Redesigning a minibinder against a putative gamma-glutamylcyclotransferase from Deinococcus

Our target is a putative Deinococcus gamma-glutamylcyclotransferase, with this sequence: MTPPDSPALTTVFVYGTLMPGERNEHVARQGGDFQARPATLSGYRLIDLRPEAYPGVVSGTDTDMVTGYALTYAPAEWPTVLSFLDALEGLHETPPLYRRAAVTVQVAGQDEPAWVYLYARADRLAQAGAQTVASGDWRTVSDRALPATGDR

We start from this minibinder: QLSRYAKRIFRALLVAVINRLRRRNADDEDIEDALRDALGHFFRENGISPDREREILRRAVRFVRRLLRNNGNPEDYEEEFADIL

Co-folded model of the target and the binder:
């Protein structure tokens, strides 16, 4: 017997503008109703992308960690929510802006599976304006609320 | 001109509207109301003038109506989202 991991997984880890209290929380709510819980993602690095003024997450070392939220949706809504998140994260662009991966996050000291959107444009990461957020926490970036004027 | 970031937000909001209208089996009369409700904040945040807002809504209604009548998947219309703005 194999439990259906993918169909049962209706949690996405968010770490940027979609977080509660951040500038696009209202956009996240348009995709569906969710319960938000503080979470961390170990082994990944948070990147501030300028002038885009939104973050990306990439693989990091075992001492890297990203702070964010686990957003959990009702299973019946998940196929619709997934379609919305993929559109928002540019998954179907050529080349993709982000790619979706399954990861393990910590929520209240417990490991939980979650989806995450990882930044997918390697060429962009090699260019100026891509900088590691040392804290791993987008909320520490003091100028993160600048107007969205980036070309990317 | 709206940034690529704003265009991605717009695209996602249209997908959310399409999904809601399908779940409700909404008719053509509901499309404009749903779009006004979903896009209002977007227009204000991006400084969209009333005249431009009206034009974008007209194009969005036409696109969503066509997509719903064709039972289309939004990901198959990636390029057409940009034409609405």
């Amino acid at each position: 017997m194999t439990p259906p991991d993918s169909p049962a997984l209706t949690t996405v880890f968010v770490y940027g503008t979609l977080m509660p209290g951040e500038r696009n929380e209202h956009v996240a709510r348009q995709g569906g109703d969710f319960q938000a819980r503080p979470a961390t993602l170990s082994g990944y690095r948070l990147i501030d992308l300028r002038p885009e003024a939104y973050p990306g997450v990439v693989s990091g070392t075992d001492t890297d960690m990203v702070t964010g939220y686990a957003l959990t949706y009702a299973p019946a809504e998940w196929p619709t929510v997934l379609s919305f998140l993929d559109a928002l994260e540019g998954l179907h662009e050529t080349p993709p802006l982000y790619r979706r991966a399954a990861v393990t996050v910590q929520v209240a000291g417990q490991d939980e599976p979650a989806w995450v959107y990882l930044y997918a444009r390697a060429d962009r990461l090699a260019q100026a304006g891509a900088q590691t957020v040392a804290s791993g926490d987008w909320r520490t970036v003091s100028d993160r609320a600048l107007p969205a004027t980036g070309d990317r | 001109q709206l940034s690529r970031y704003a265009k991605r937000i717009f695209r996602a909001l249209l997908v959310a509207v399409i999904n809601r209208l399908r779940r409700r089996n909404a008719d053509d009369e509901d499309i404009e109301d749903a779009l006004r409700d979903a896009l209002g904040h977007f227009f204000r945040e991006n400084g969209i003038s009333p005249d431009r807002e009206r034009e974008i809504l007209r194009r969005a209604v036409r696109f969503v109506r066509r997509l719903l009548r064709n039972n289309g998947n939004p990901e198959d219309y990636e390029e057409e989202f940009a034409d609405i703005l």

The structures are all predicted, and every effect comes from comparing computed interfaces rather than from measurement.

We begin with Ser3Leu/Arg4Glu, near the binder's N-terminus, where the serine grazes target Gly150 and the arginine target Asp151. Against the starting design, our reference, the pair is predicted to diminish binding. Neither new residue holds a contact, the binder shifts, and its Arg11 lets go of target Ala87 and Glu93. Reversing a charge near an aspartate may contribute, but we cannot separate the edits.

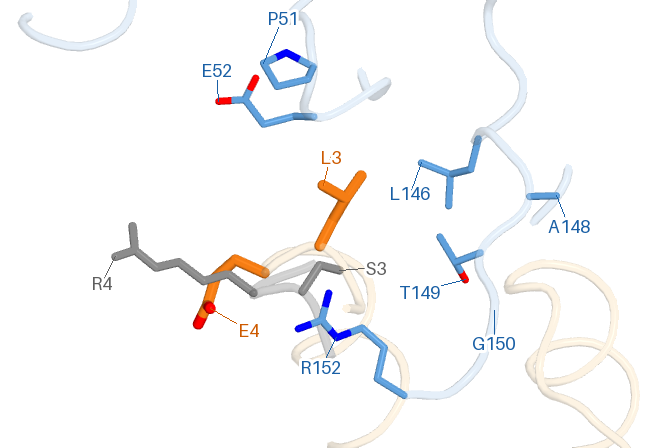
Ser3Leu/Arg4Glu near target Gly150 and Arg152, with old side chains gray, new ones orange and target residues blue. Each close-up shows one of several predicted models, with close polar atoms joined by dashes; the text follows the consensus of the predictions, so the two can differ.

Next comes Ala12Asp/Val15Leu, in the first helix. Both original residues rest against target Phe84, and the alanine also meets Leu88. This candidate is expected to be a far weaker binder, and the model cannot place it reliably. Burying a carboxylate against hydrophobic side chains is a likely cost, though the larger leucine could matter too.

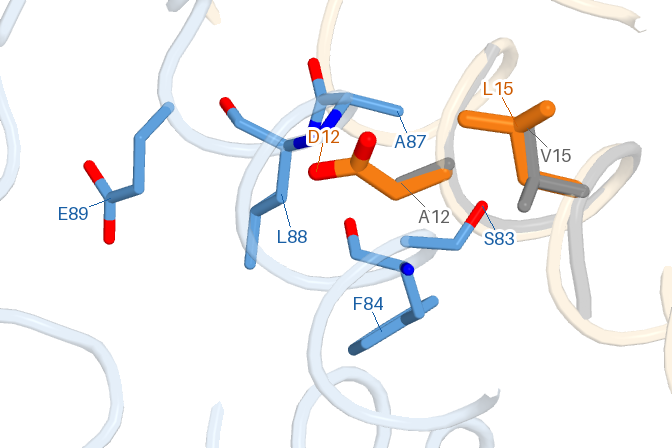
Ala12Asp/Val15Leu laid onto the reference pose, beside target Phe84, Ala87 and Leu88.

Arg4Val/Ala16Asp replaces the arginine that brushes target Asp151 and a first-helix alanine that sits against target Gln30 and Phe84. Predicted binding falls sharply. With no trustworthy pose we can only infer a cause, perhaps an aspartate giving up its water beside an aromatic ring and finding no compensating charge.

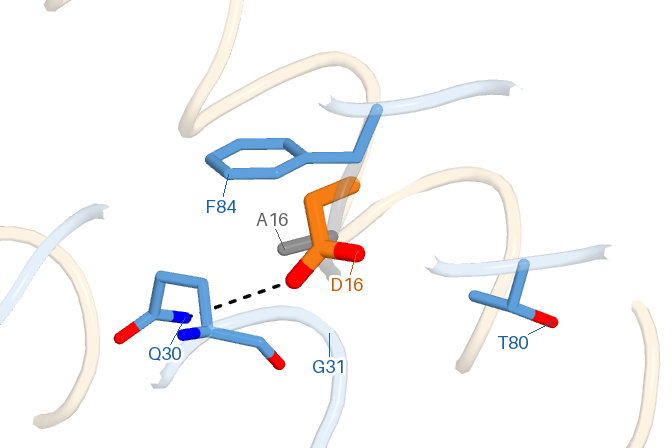
Ala16Asp with target Gln30, Thr80 and Phe84.

Staying on this helix, we have Ile9Glu/Arg20Gly. The isoleucine leans on target Val27, and the arginine hydrogen-bonds to the side chain and backbone of target Gln30. These edits are predicted to diminish binding greatly, leaving the pose uncertain. Either could be responsible, since glutamate brings charge to a nonpolar contact, while glycine removes the bonding side chain and tends to loosen helices.

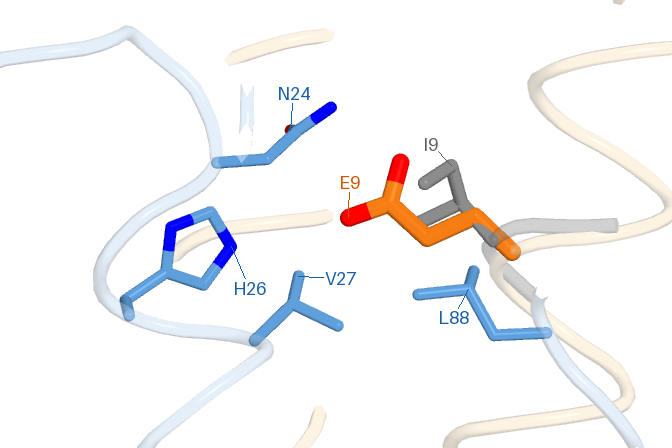
Ile9Glu with target Asn24, Val27 and Leu88.

Now take Arg8Phe alone. This first-helix arginine forms a salt bridge with target Glu93 and lies against Leu97, though it is also near the like charge of target Arg121. We expect a weaker binder. The ring touches target Gly90, Glu93 and Leu97, but the bridge is gone, as is the bond from binder Arg11 to target Ala87. Added packing apparently cannot repay the polar losses.

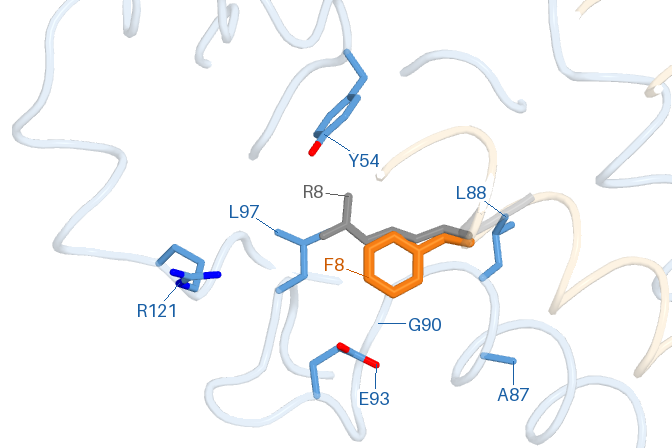
Arg8Phe among target Gly90, Glu93, Leu97 and Arg121.

In Arg11Lys/Glu78Met, the first-helix arginine bonds to the backbone of target Ala87 and pairs with Glu93, while the fourth-helix glutamate just reaches target His92. The combination is predicted to boost binding and becomes the reference. Curiously, neither new residue keeps a steady contact, so the contacts do not explain the gain. They do suggest that the bonds made by Arg11 are dispensable.

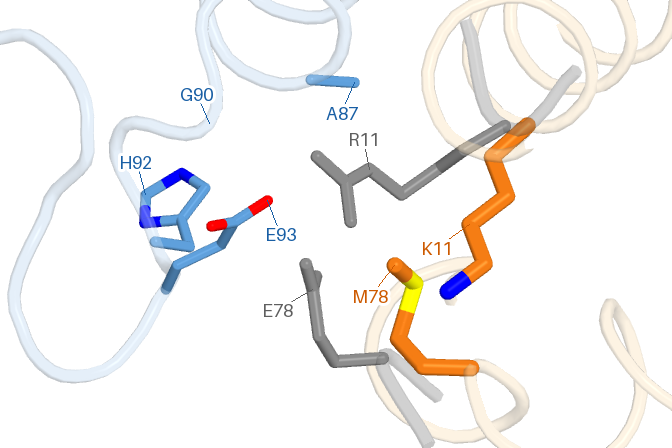
Arg11Lys/Glu78Met near target Ala87, His92 and Glu93.

Ala12Gln/Leu13Phe enlarges two neighbors in the first helix, the alanine lying on target Phe84 and Leu88, and the leucine on Val27 and Gln30. The result is expected to be a much weaker binder, with no dependable pose. Crowding seems plausible. Both replacements for Ala12 are larger and more polar, though each comes with a second edit.

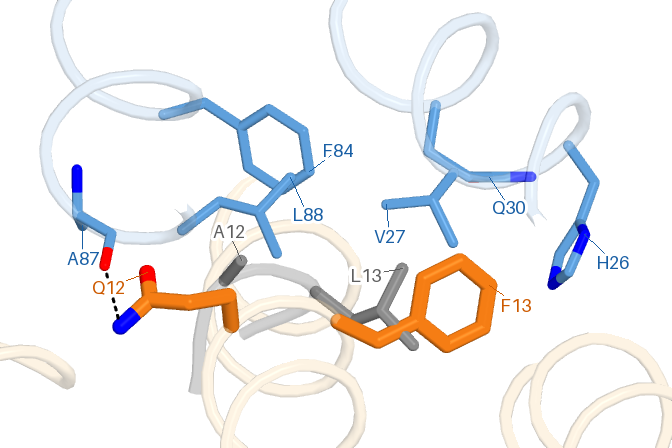
Ala12Gln/Leu13Phe facing target Val27, Gln30, Phe84 and Leu88.

We turn to Leu21Phe/Ala38Val. The leucine, in the first helix, has no lasting target contact, and the alanine, in the second, skims target Gln30. Predicted binding is essentially unchanged, so the reference stays. Phe21 makes no steady contact either, while Val38 settles against Gln30. Binder Arg8 gains a bond to the target Leu88 backbone and Arg20 loses one to the Gln30 backbone, changes that may cancel out.

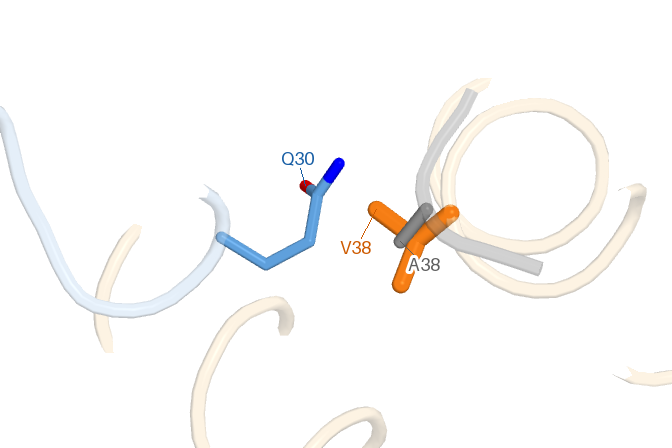
Ala38Val beside target Gln30.

With Ile9Thr/Asp37Glu, we change the isoleucine on target Val27 and a second-helix aspartate at the fringe of target Gln30. Together they are predicted to diminish binding. Both contacts persist, so there is no obvious explanation, although threonine offers the valine less hydrophobic surface than isoleucine does.

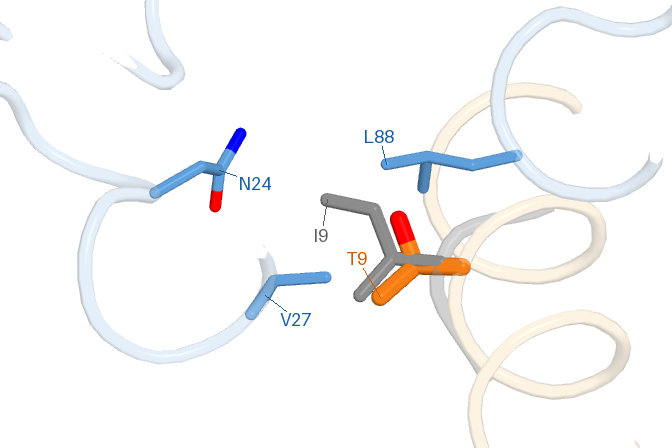
Ile9Thr with target Asn24, Val27 and Leu88.

Leu13Ile/Arg20Tyr alters two first-helix partners of target Gln30: the leucine that also touches Val27, and the hydrogen-bonding arginine. This candidate is expected to be a weaker binder. Isoleucine, which branches closer to the backbone, keeps Gln30 but misses Val27, and tyrosine finds no steady partner. Either loss could account for the decline.

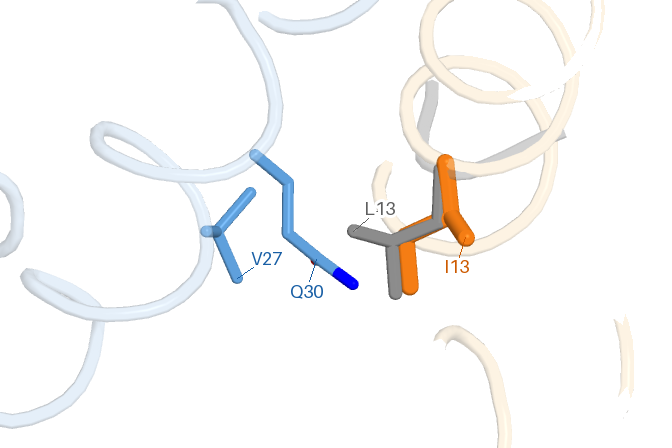
Leu13Ile with target Val27 and Gln30.

Consider His41Arg/Glu75Asn. The second-helix histidine both touches and hydrogen-bonds to target His26, and the fourth-helix glutamate lightly meets target His92. This pair is predicted to boost binding, and we adopt it as the reference. Arg41 preserves both interactions, Asn75 grazes target Ser83 and His92, and binder Asn19 gains a bond to Ser83. That bond may help, as may one fewer negative charge facing an acidic target, but neither edit can claim the credit alone.

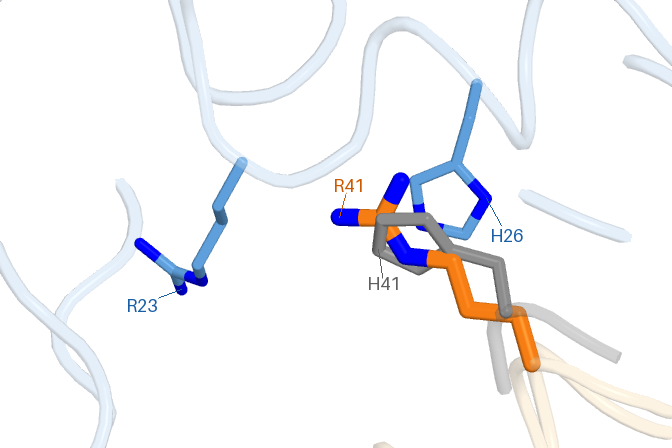
His41Arg near target Arg23 and His26.

Tyr5Arg/Asn19Val changes opposite ends of the first helix. The tyrosine bonds to target Asn24 and nestles against Tyr54 and Leu146, while the asparagine bonds to target Ser83 and the Thr80 backbone. We expect weaker binding. Arg5 ends up near the positive charge of target Arg23, and Val19 touches Thr80 without bonding. Other contacts rearrange along the helix, but probably cannot make up for the two lost polar anchors.

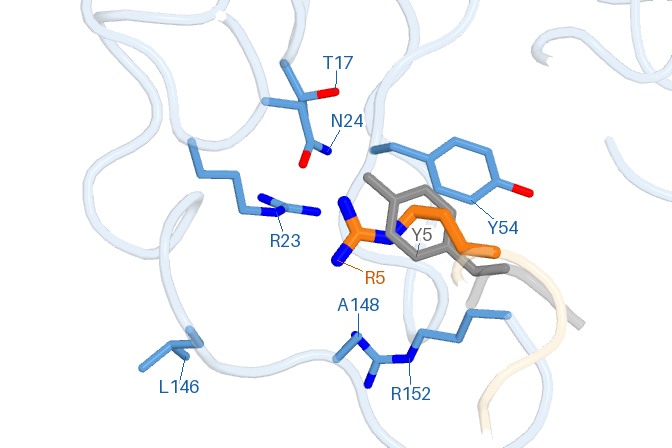
Tyr5Arg among target Arg23, Asn24, Tyr54 and Leu146.

Then there is Arg4Pro/Leu13Phe. In this reference the arginine lies near target Arg121, and the leucine touches target Val27 and Gln30. The edits are predicted to diminish binding severely. Proline makes no steady contact, and phenylalanine adds target Phe84, yet binder Arg8, Ala16 and Asn19 each lose an interaction. The ring may displace the helix, or proline may disturb its start.

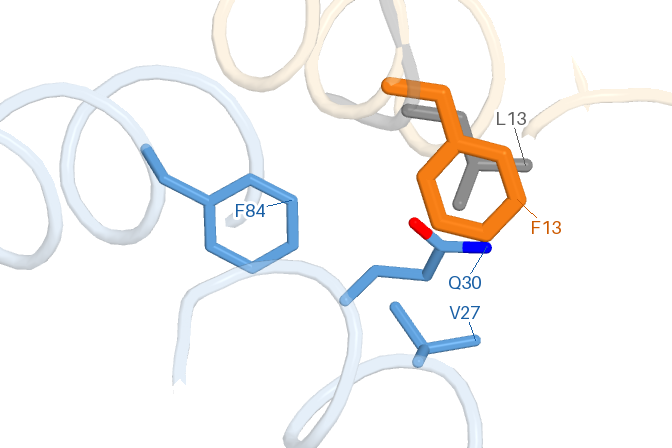
Leu13Phe against target Val27, Gln30 and Phe84.

Glu45Asp shortens a second-helix side chain that only brushes target His26 and Ala148. The prediction shows no real change in binding, and we keep the reference. Aspartate still grazes His26, so retaining the carboxylate may be enough here.

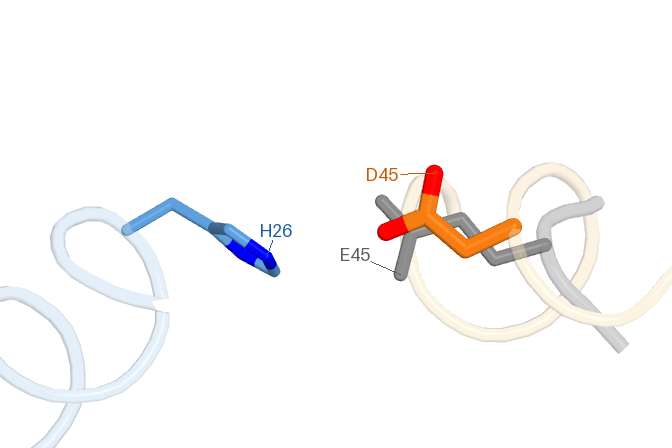
Glu45Asp beside target His26.

Glu45Pro replaces that same glutamate, with its light touch on target His26 and Ala148. It is expected to be a weaker binder. Proline holds no contact, and binder Arg41 and Arg20 lose their bonds to target His26 and the Gln30 backbone, respectively. Besides removing the charge, proline probably distorts the helix, since it has no backbone amide hydrogen to donate.

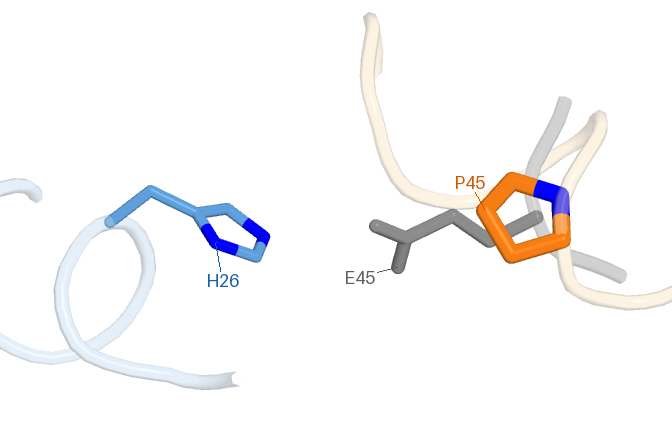
Glu45Pro beside target His26.

Ala38Met revisits the second-helix alanine that skims target Gln30. This edit is predicted to boost binding and is carried into the reference. Methionine lies against Gln30, and its backbone hydrogen-bonds to that residue. Binder Ile9 now reaches target Leu88 and Glu45 bonds to target His26, while Val15, Ala16 and Arg20 each give up a contact. Perhaps a long, flexible side chain seats this helix in a way that the shorter valine does not.

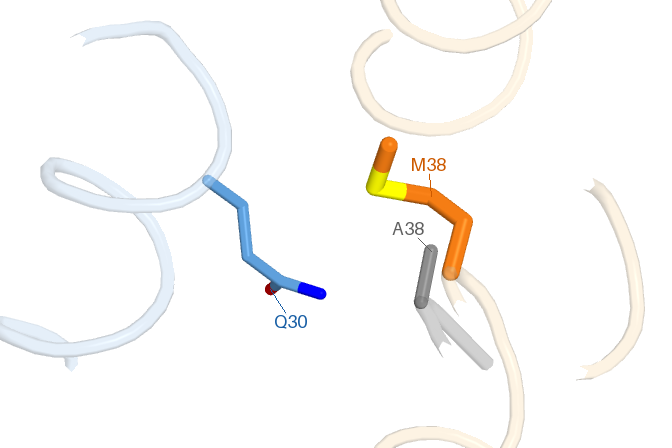
Ala38Met beside target Gln30.

Now we see Leu13Phe by itself, replacing a leucine that here rests on target Gln30. It is expected to be a far weaker binder. The ring contacts target Val27, Gln30 and Phe84, but binder Met38 loses its backbone bond to Gln30. With the edit isolated, we can infer that phenylalanine is too bulky here, which fits both earlier candidates containing it. Touching more residues need not mean fitting better.

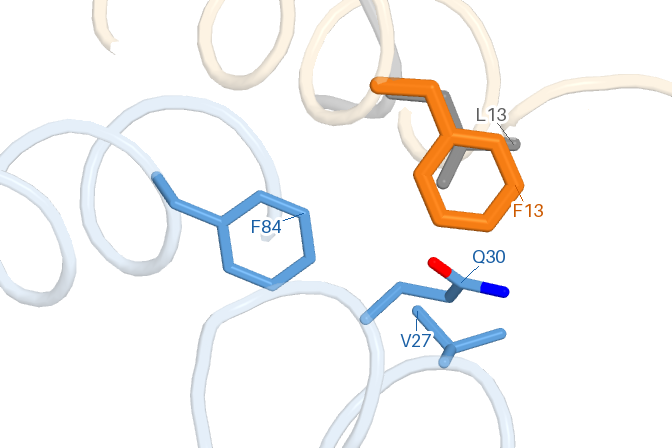
Leu13Phe on its own, with target Val27, Gln30 and Phe84.

Glu45Tyr changes the glutamate that now hydrogen-bonds to target His26. Predicted binding drops steeply. Tyrosine finds no steady partner, and although binder Val15 regains target Phe84, the bonds from Arg41 to His26 and Met38 to Gln30 disappear, along with the contact between Ile9 and target Leu88. The carboxylate seems to help hold the second helix in place.

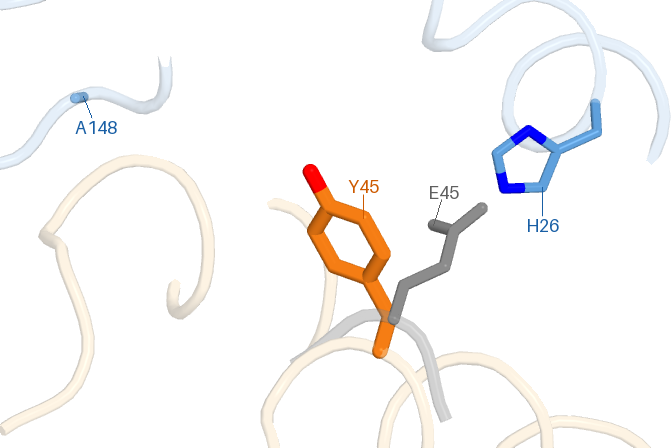
Glu45Tyr near target His26 and Ala148.

Glu45Met swaps that hydrogen-bonding partner of target His26 for a flexible, nonpolar side chain. It is predicted to diminish binding drastically. Methionine does lie against His26, and binder Val15 and Arg20 recover contacts, but Ile9, Met38 and Arg41 suffer the same losses as with tyrosine. Since only aspartate is tolerated among the replacements, this position appears to need an acid.

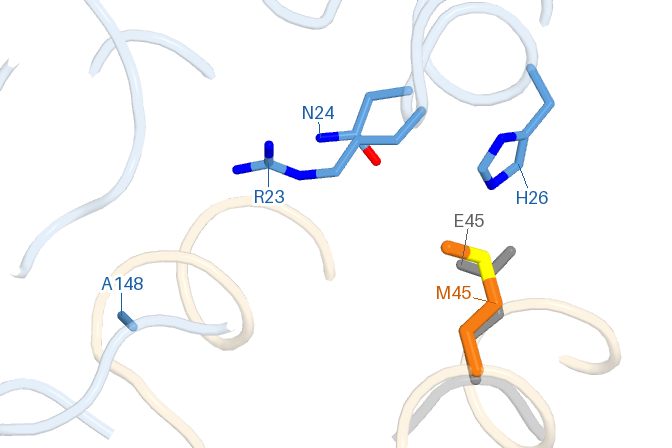
Glu45Met near target Arg23, Asn24 and His26.

The best design overall carries Arg11Lys/Ala38Met/His41Arg/Glu75Asn/Glu78Met. It has a confidently modelled interface and is expected to be a far stronger binder than the starting design.

Here is its sequence: QLSRYAKRIFKALLVAVINRLRRRNADDEDIEDALRDMLGRFFRENGISPDREREILRRAVRFVRRLLRNNGNPNDYMEEFADIL

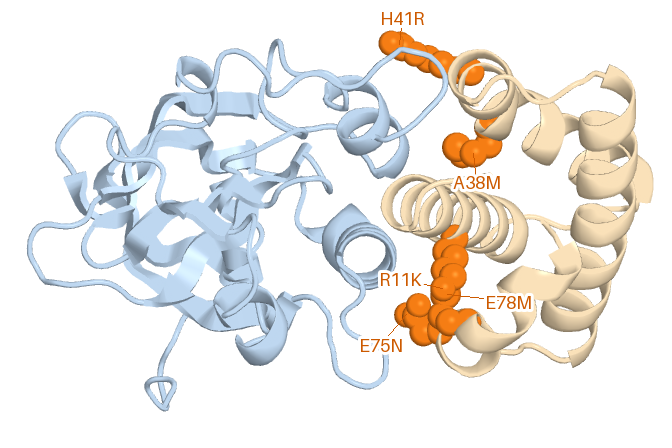
The final complex, with the target pale blue, the binder pale orange and the side chains that differ from the start as orange spheres.

So what does this target want? The predictions favor a closely fitted, mostly nonpolar first helix: Ile9 against target Val27 and Leu88, small alanines at 12 and 16 against Phe84, and Leu13 against Gln30. Around these they favor side chains that can hydrogen-bond, with Tyr5 at target Thr17 and Asn24, Arg8 at the Leu88 backbone and Asn19 at the Thr80 backbone. Much of this evidence comes from paired edits, so individual preferences remain tentative.

On the second helix, the predictions favor methionine at 38 against target Gln30, and a hydrogen-bonding residue such as Arg41 with an acid at 45 beside target His26. They disfavor phenylalanine at 8 or 13 and proline, tyrosine or methionine at 45, each tested alone. Less directly, they argue against putting charge or polar bulk at binder positions 9, 12 and 16, where the first helix meets the target's hydrophobic surface.